The target is a BolA-like protein from an oomycete. Its binding site is a mix of helix and loop, with a stretch rich in glutamate and glycine, a helix that presents a leucine among glutamines and lysines, and part of the polar tail.

Target sequence: MNVVTPAQLEAKIRQEIGAALVEAVELSDGCGSKFSLVVVHEGFEGQSLLERQRRVNDCLKEEMKQIHALQMKTWTPLQYKQKTQKKMPSSDTSELSREQ

The binder is an antibody Fv, starting from: VH: QVQLVQSGAEVKKPGSSVKVSCKASGYTFTDYDIHWVRQAPGQGLEWIGVIDPQEDVTAYNQKFKGRATITADKSTSTAYMELSSLRSEDTAVYYCARKVPNKKNESVILGVWGQGTLVTVSS VL: QIQLTQSPSSLSASVGDRVTITCSASSSISYLYWYQQKPGKAPKAWIYKTSNLESGVPSRFSGSGSGTDYTLTISSLQPEDFATYYCQQRSGVYYTFGGGTKVEIK

Folding the sequences together gives this model.
């Protein structure tokens, strides 16, 4: 029984997309069926919302077999700063390797 | 073709302000951030700040806090950088720039540059 | 807050020489970027993500490094390679440039 977890989603997205920040929150009762994601990536610059969402969905296509609902915010770092009033983590430089 | 065309050279007195324009063409203006970079004569490149024209969000190099204002006008596809309280050390070429599109190896490198605007501050 | 220190600030070399330029970061970064600039011109994107050549960049150029220490190497210097080279990184939303290395004819 392989229940999808927030940590698995975060690791997969960081590794395959190279996002600067990924935050996943489970919205289901521990069943691993509903999640909320925030994905922050400079490579979203130049992409429409639909293109960004498609990239995340393609990244998670195996996990999506078990996920019933996925809410996502797909932001550039500058959009993230405005939307949250938070600085990008300084670990962004060491985590930028995930952009590849 | 993607292009950034800047306003012409300016001569300013100390204490005044300058506003440099950067007109974008050949792409959807709101899809990409516009960066501003300056270069004093014989010196290196210095990042001033950036604007997301879609959300009107800016970030600035701390060195320019309170003096630089970056704006964008979606209707004319034009970004602006205004520098106030000018000093002689603000004499520089001012560039606007945009990153390259890169779908496989997403990159932050600035690949599209304006031609530069010389701003001379002298009494 | 990351500072980039380029070395040397200038160098003189002959056509055919092997040239190495260094860029050191004050703390670990994932990728470094290089620009070439000739007098009176805007900088050109040259090497992205440490080791990848931009389109049109000759194969005699290479980039390498990790952590805090990065290099740009020209295996056999050509007349058109005399320029100033800048390194760059991004931390959060903030861009930082190195001070530049001027490559001059000997």
């Amino acid at each position: 029984m392989n229940v999808v977890t927030p940590a698995q989603l975060e690791a997969k997205i960081r590794q395959e997309i190279g996002a600067a920040l990924v935050e996943a929150v489970e919205l289901s009762d521990g069943c691993g069926s509903k999640f909320s994601l925030v994905v922050v990536h400079e490579g979203f610059e130049g992409q429409s919302l639909l293109e960004r969402q498609r990239r995340v969905n393609d990244c998670l296509k195996e996990e999506m077999k078990q996920i019933h609902a996925l809410q996502m915010k797909t932001w550039t770092p500058l959009q993230y700063k405005q939307k949250t009033q938070k600085k990008m983590p300084s670990s962004d430089t060491s985590e930028l390797s995930r952009e590849q | 073709q993607v292009q950034l065309v800047q306003s012409g050279a300016e001569v300013k007195k100390p204490g005044s302000s300058v506003k440099v324009s950067c007109k974008a063409s050949g792409y959807t203006f709101t899809d990409y951030d516009i960066h501003w970079v300056r270069q004093a004569p014989g010196q290196g490149l210095e990042w001033i700040g950036v604007i997301d024209p879609q959300e009107d969000v800016t970030a600035y190099n701390q060195k320019f806090k309170g003096r630089a204002t970056i704006t964008a006008d979606k209707s004319t596809s034009t970004a602006y950088m205004e520098l106030s309280s000018l000093r002689s050390e603000d004499t520089a070429v001012y560039y606007c720039a945009r990153k390259v599109p890169n779908k496989k190896n997403e990159s932050v490198i600035l690949g599209v540059w304006g031609q530069g605007t010389l701003v001379t501050v002298s009494s | 807050q990351i500072q980039l220190t380029q070395s040397p600030s200038s160098l003189s070399a002959s056509v055919g020489d092997r040239v190495t330029i260094t860029c050191s970061a004050s703390s670990s970064i994932s990728y470094l970027y290089w620009y070439q600039q000739k007098p009176g011109k805007a900088p050109k994107a040259w090497i992205y993500k440490t080791s990848n050549l931009e389109s049109g960049v000759p194969s005699r150029f290479s980039g390498s490094g990790s952590g805090t220490d990065y290099t740009l190497t020209i295996s056999s210097l050509q007349p058109e390679d005399f320029a100033t080279y800048y390194c760059q990184q991004r931390s959060g939303v903030y861009y930082t440039f190195g001070g530049g290395t001027k490559v001059e004819i000997k």

All structures and binding effects here are computed predictions, not measurements. Binder residues carry H: or L: for the heavy or light chain and are numbered sequentially along each chain. Residues without a prefix belong to the target.

In the starting model, CDR-H1 lies against Glu45 and Gly46, CDR-H2 meets the helix around Leu78, and CDR-H3 and CDR-L3 share Glu42. Each mutant is built on the best design so far, the incumbent, and compared with it.

## Mutant 1: H:Y32N + L:R90S

The predicted verdict on this pair is reduced binding, so the start remains the incumbent. H:Tyr32 in CDR-H1 rests against Glu45 and Gly46, while L:Arg90 in CDR-L3 forms a salt bridge with Glu42. The mutant cannot be placed reliably. Losing the ring, the positive charge or both could account for the decline.

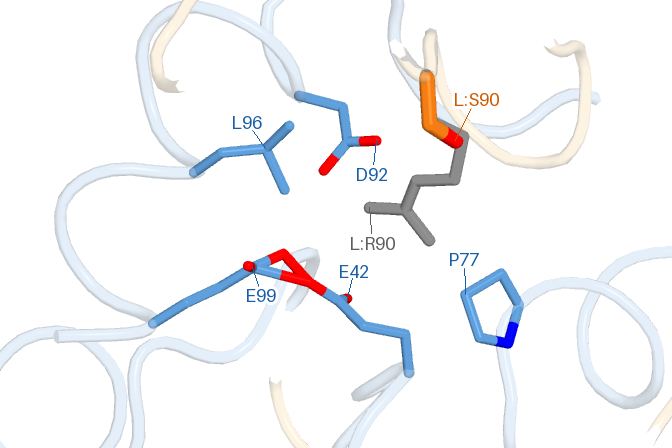
L:R90S laid onto the earlier pose near target Glu42 and Pro77, with the old side chain gray, the new one orange and target residues blue. Throughout, dashed lines are the polar contacts of just the one model drawn; the text counts only contacts that most of the models share.

## Mutant 2: H:E106P + L:Y31L

This mutant's modelled grip is about as tight as before, and neither edit is kept. H:Glu106 in CDR-H3 hydrogen-bonds to His41 and pairs with Arg55, while L:Tyr31 in CDR-L1 only grazes Glu99. Proline cannot reproduce those polar contacts, which hints that they are dispensable, but the new pose is uncertain.

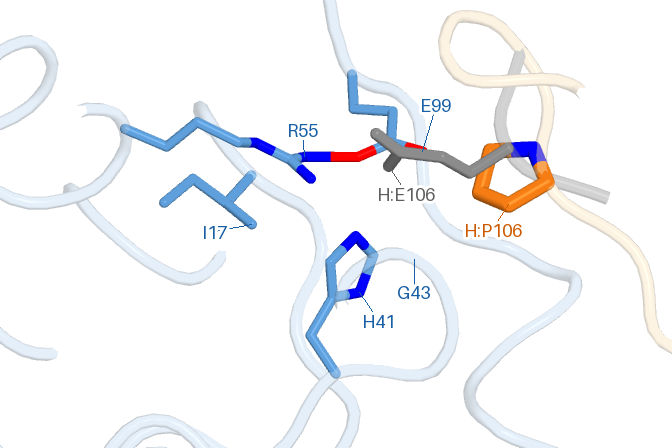
H:E106P with target His41, Gly43 and Arg55.

## Mutant 3: H:V108W + L:G92A

This combination is likely a setback for predicted binding and is dropped. H:Val108 in CDR-H3 sits against Glu42, and L:Gly92 in CDR-L3 brushes Met88. Both edits add bulk, so crowding is plausible, though there is no dependable pose and neither edit can be singled out.

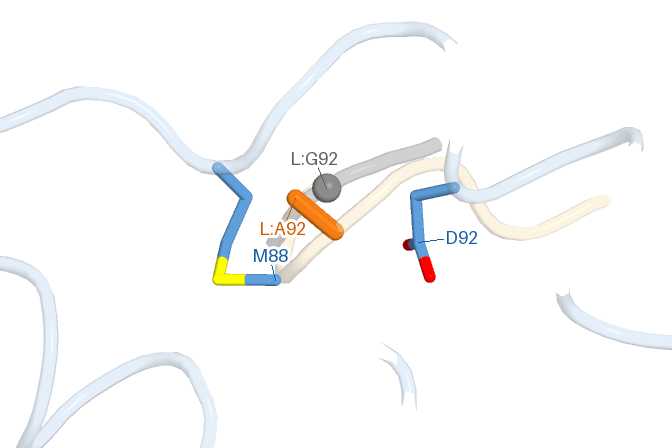
L:G92A laid onto the earlier pose, with target Met88 and Asp92.

## Mutant 4: H:D31H

As I read the prediction, H:D31H is a gain for binding, and it becomes the incumbent. This CDR-H1 position keeps its backbone hydrogen bond and packing with Gly46, and histidine also reaches Ser48. The ring probably covers more of the loop, while removing a negative charge may suit the neighborhood of Glu45. Elsewhere, L:Ser30 gains a hydrogen bond to Ser91 and L:Val93 meets Lys81.

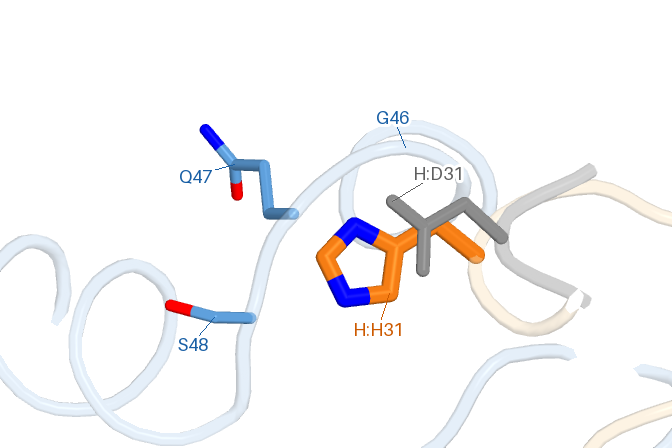
H:D31H with target Gly46, Gln47 and Ser48.

## Mutant 5: H:V108N

This edit is computed to destabilize binding and is set aside. Valine's packing against Glu42 gives way to a hydrogen bond from asparagine. L:Arg90 gains packing with Glu42, and L:Ser30 loses its bond to Ser91. A new hydrogen bond need not be a net gain: both partners must give up water to form it, which may be the cost here.

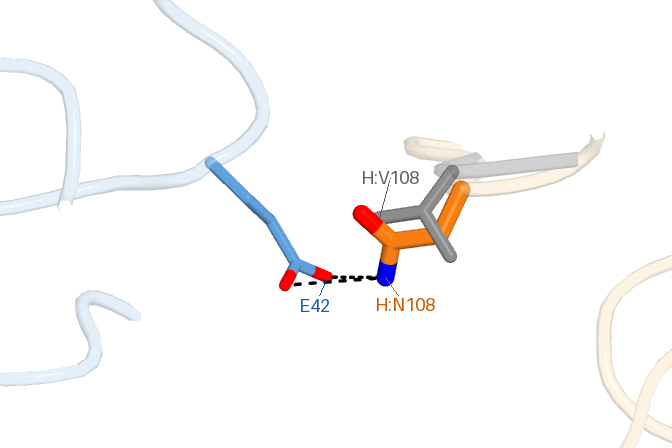
H:V108N beside target Glu42, with the old binder laid onto the new pose.

## Mutant 6: H:S107R

The predicted effect of H:S107R is strongly detrimental, and the incumbent stands. H:Ser107 in CDR-H3 has no persistent target contact, and the mutant has no trustworthy pose, so contacts do not explain the loss. Perhaps the loop cannot accommodate a larger residue here.

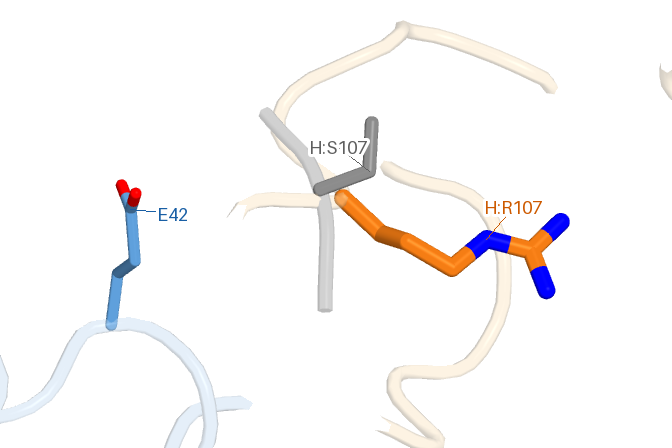
H:S107R with target Glu42.

## Mutant 7: L:S30G

The computed verdict on L:S30G is essentially unchanged binding, so serine stays. Glycine gives up the hydrogen bond from CDR-L1 to Ser91 and only skims target Asp92. That bond appears to contribute little.

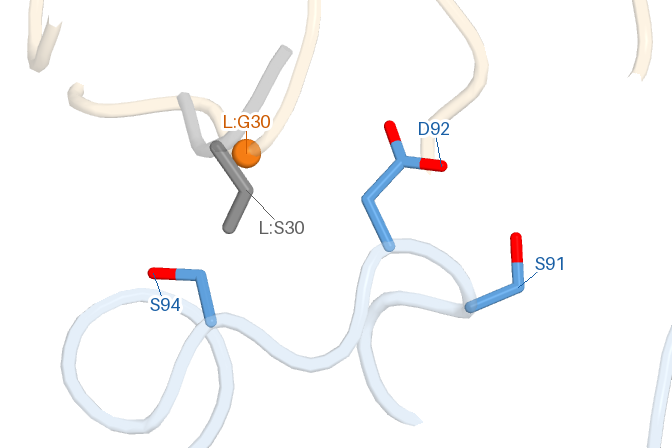
L:S30G with target Ser91, Asp92 and Ser94.

## Mutant 8: H:E106R

The H:E106R mutant's predicted grip is looser than before, and it is discarded. The glutamate contacts His41 and Gly43 and forms a salt bridge with Arg55. Arginine would put a long, positive side chain near that positive partner. Repulsion is a reasonable inference, although no reliable pose confirms it.

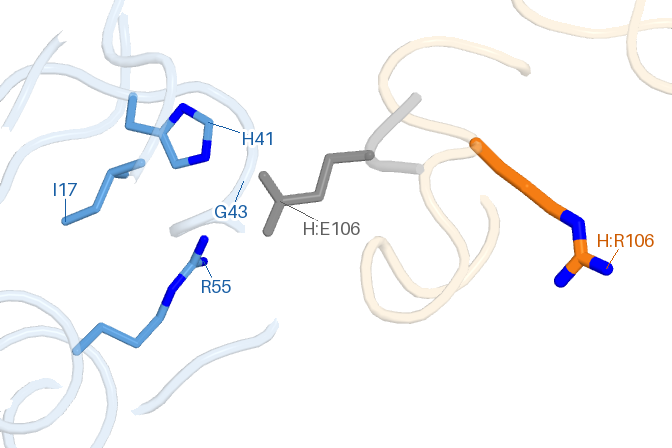
H:E106R laid onto the earlier pose, with target His41, Gly43 and Arg55.

## Mutant 9: H:S107V

By the model's estimate, H:S107V is likely a setback, so serine remains. Again there is no steady contact to lose and no clear new pose to inspect. Since both a long, charged residue and a branched, nonpolar one fare worse, serine's small size may matter to the shape of CDR-H3.

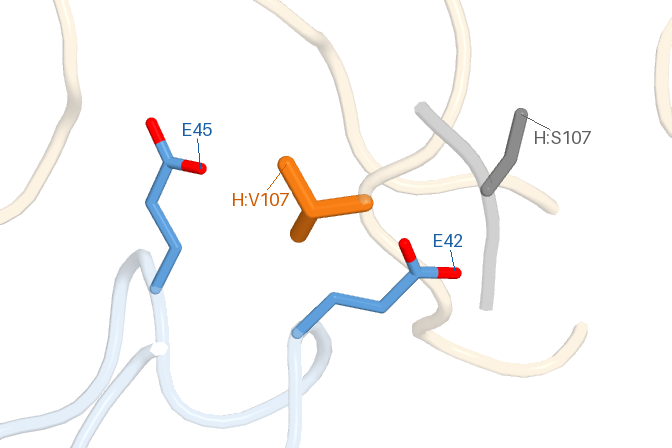
H:S107V laid onto the earlier pose, with target Glu42 and Glu45.

## Mutant 10: H:E106P + L:G92D

The way I see it, this pair is a large gain for predicted binding, and both edits enter the incumbent. H:Pro106 gives up His41 and Arg55 and settles against Glu42 and Gly43. Where L:Gly92 only brushed the tail, L:Asp92 forms a salt bridge with Lys81, lies against Lys81 and Lys87, and hydrogen-bonds to the Met88 backbone. H:His31 also picks up Gln47, while H:Asp52 loses touch with Leu78.

An acid between two lysines is an appealing explanation, especially as the proline brought no gain in mutant 2. But it had a different partner there, and neither edit is tested alone, so the credit belongs to the pair.

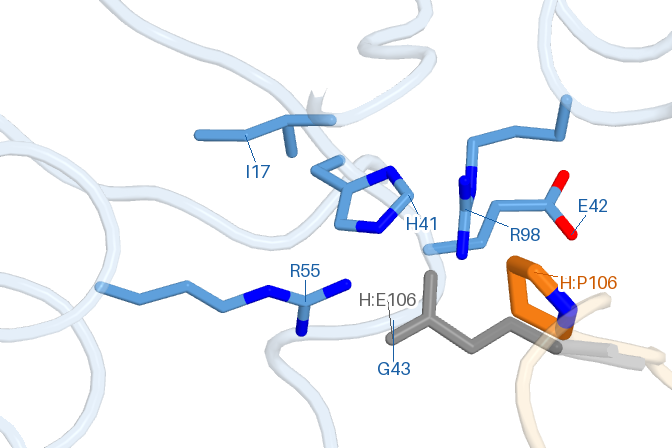
H:E106P with target His41, Glu42, Gly43 and Arg55.

## Mutant 11: H:D33Y

H:D33Y comes out as strongly destabilizing in the model and is rejected. H:Asp33 in CDR-H1 holds its negative charge close to Glu45. Tyrosine removes that charge, keeps the backbone bond to Glu45, leans on Leu78, and hydrogen-bonds to Thr76 and the Leu78 backbone. These attractive contacts do not explain the result. H:Val50 loses contact with Leu78, and the large ring may strain the surrounding fit.

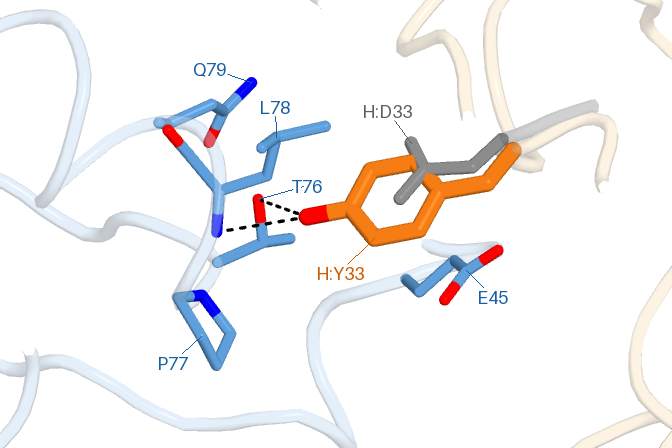
H:D33Y with target Glu45, Thr76 and Leu78.

## Mutant 12: H:Y32Q + H:D52T

The expected effect of this pair on binding is severely detrimental, and neither edit survives. It removes both the H:Tyr32 ring that covers Glu45 and Gly46 and the CDR-H2 aspartate that hydrogen-bonds to Gln79. The new pose is unresolved. Both mutants that replace H:Tyr32 lose ground, but each carries a second edit that could be responsible.

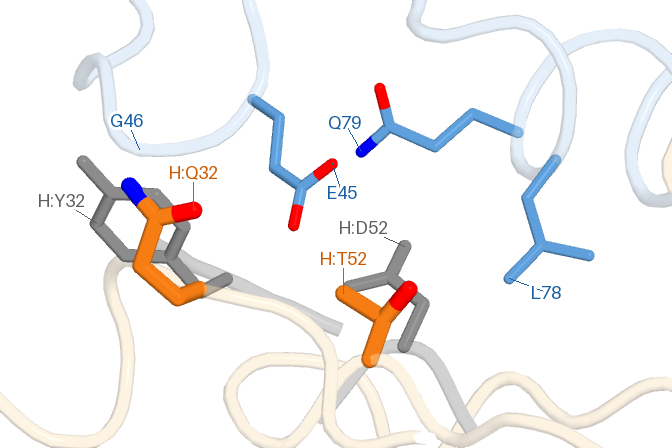
H:Y32Q + H:D52T with target Glu45, Gly46, Leu78 and Gln79.

## Mutant 13: L:Y31H

The verdict on L:Y31H is little change in predicted binding, so the incumbent holds. The tyrosine now has no lasting target contact, and histidine makes only glancing contact with target Asp92. Little seems to be at stake for either ring.

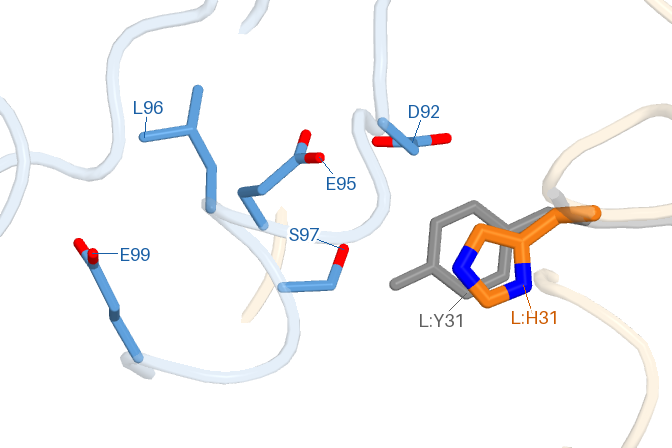
L:Y31H with target Asp92, Glu95 and Leu96.

## Mutant 14: H:D33L

The H:D33L mutant's computed grip is tighter than before, making it the new incumbent. Leucine preserves the backbone bond and packing with Glu45, removes the like-charge pairing, and adds a nonpolar contact with Leu78.

Tyrosine also removed the charge and reached Leu78, and both edits cost H:Val50 its Leu78 contact. None of those features separates their outcomes. The likelier difference is size and shape, with leucine fitting where a longer, rigid side chain does not.

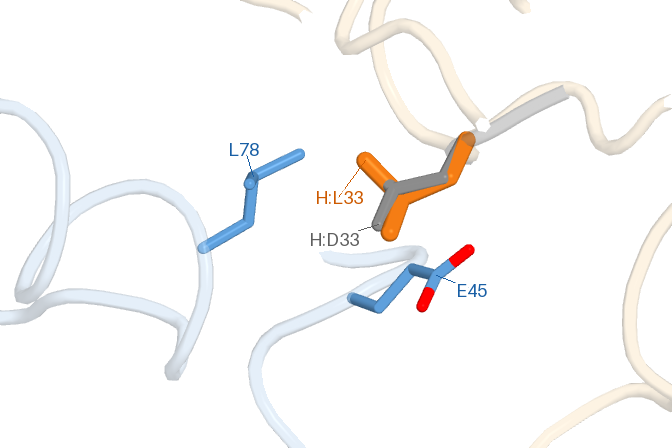
H:D33L with target Glu45 and Leu78.

## Mutant 15: L:Y31N

L:Y31N is likely a wash for modelled binding and is not adopted. Neither side chain engages the target consistently. Neighboring L:Ser30 loses a hydrogen bond to the Ser91 backbone at no evident cost.

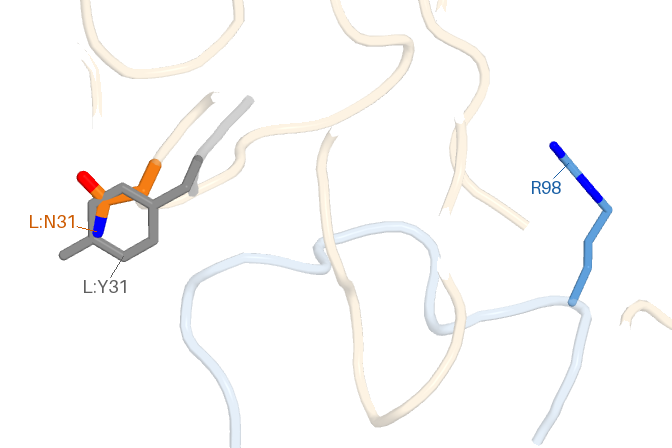
L:Y31N with target Arg98.

## Mutant 16: L:S30T

I read L:S30T as a non-event for predicted binding, and serine is retained. Threonine loses the hydrogen bonds to Ser91 but rests against it and target Asp92. Together with the glycine result, this suggests a tolerant edge of the interface.

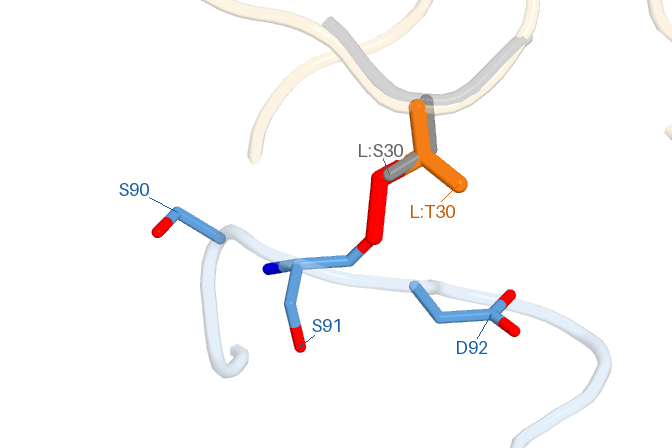
L:S30T with target Ser90, Ser91 and Asp92.

## Mutant 17: H:D52I

The prediction classes H:D52I as strongly destabilizing for binding, so aspartate stays. Isoleucine trades the hydrogen bond to Gln79 for packing against Leu78 and Gln79. H:Glu55 gains a bond to Gln79, while H:Val57 loses Leu78 and L:Ser30 loses its bond to the Ser91 backbone. These exchanges hardly explain so large a drop. A side chain that branches next to the backbone may distort CDR-H2, which would also fit the threonine in mutant 12.

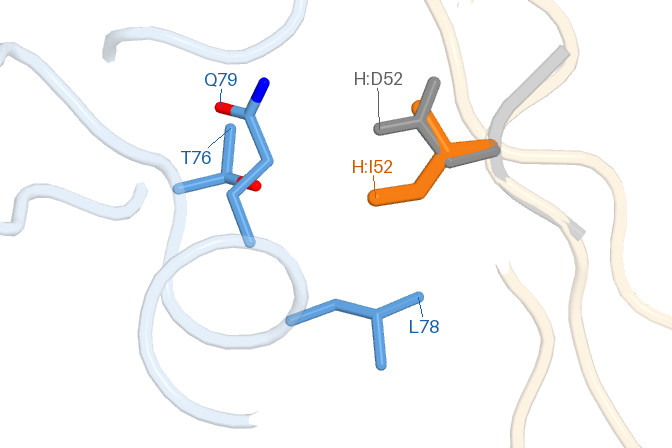
H:D52I with target Thr76, Leu78 and Gln79.

## Mutant 18: H:V57L

The predicted effect of H:V57L on binding is favorable, and the edit is kept. This CDR-H2 side chain shifts from Leu78 and Gln82 to Gln79 and Gln82, and H:Val50 regains Leu78. H:Glu55 swaps its packing against Gln79 for a hydrogen bond, while H:Asp52 loses its bond to Gln79 and L:Ser30 its bond to the Ser91 backbone. The longer leucine may let the loop sit more comfortably along the helix.

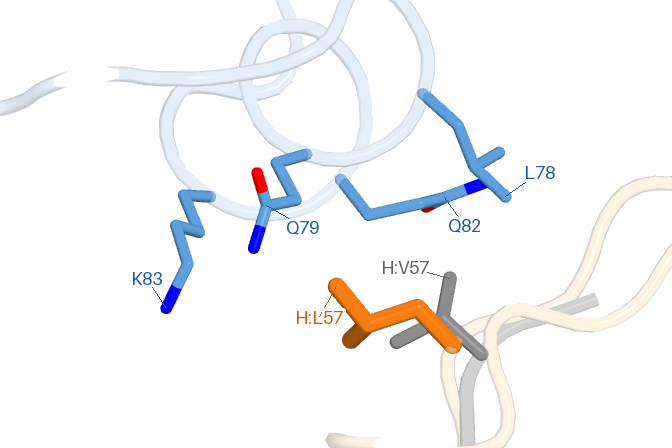
H:V57L with target Leu78, Gln79, Gln82 and Lys83.

## What this target wants

The best design overall is mutant 18, carrying H:D31H + H:D33L + H:V57L + H:E106P + L:G92D. It is predicted to bind far better than the start, and its interface is modelled with confidence.

Final sequence: VH: QVQLVQSGAEVKKPGSSVKVSCKASGYTFTHYLIHWVRQAPGQGLEWIGVIDPQEDLTAYNQKFKGRATITADKSTSTAYMELSSLRSEDTAVYYCARKVPNKKNPSVILGVWGQGTLVTVSS VL: QIQLTQSPSSLSASVGDRVTITCSASSSISYLYWYQQKPGKAPKAWIYKTSNLESGVPSRFSGSGSGTDYTLTISSLQPEDFATYYCQQRSDVYYTFGGGTKVEIK

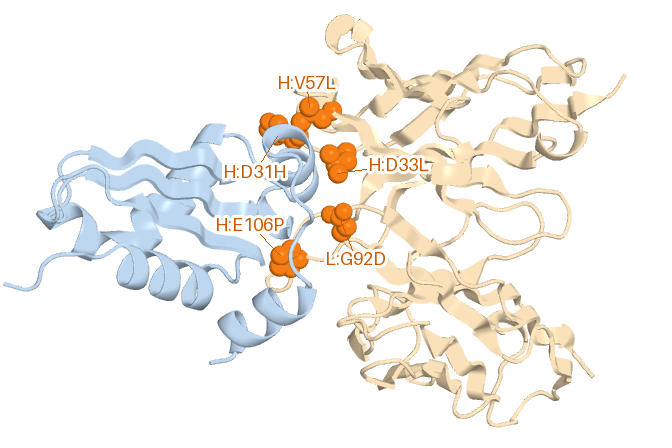
The whole final complex, with the target pale blue, the binder pale orange and side chains that differ from the start as orange spheres.

Along the target loop from Glu45 to Ser48, the predictions favor backbone hydrogen bonds supported by side chains without negative charge: H:His31, a medium-sized nonpolar H:Leu33, and probably the ring of H:Tyr32. Around Glu42 and Gly43, they favor compact packing from H:Val108, accompanied by H:Pro106, hydrogen bonds from H:Asn102 and a salt bridge from L:Arg90.

On the helix, the favored arrangement puts H:Leu33, H:Val50 and L:Val93 around Leu78, with H:Leu57 against Gln79 and Gln82. Acids meet the lysines, H:Glu55 at Lys83 and L:Asp92 at Lys81, though the benefit of L:Asp92 is seen only together with H:Pro106.

The predictions also favor keeping the small, polar H:Ser107 and H:Asp52, even though neither has a steady target contact in the final model. They argue against a bulky aromatic at H:33, arginine at H:106 and a polar asparagine at H:108. The substitutions tried at L:30 and L:31 make little difference. Across this site, a side chain's fit appears to matter more than how many contacts it adds.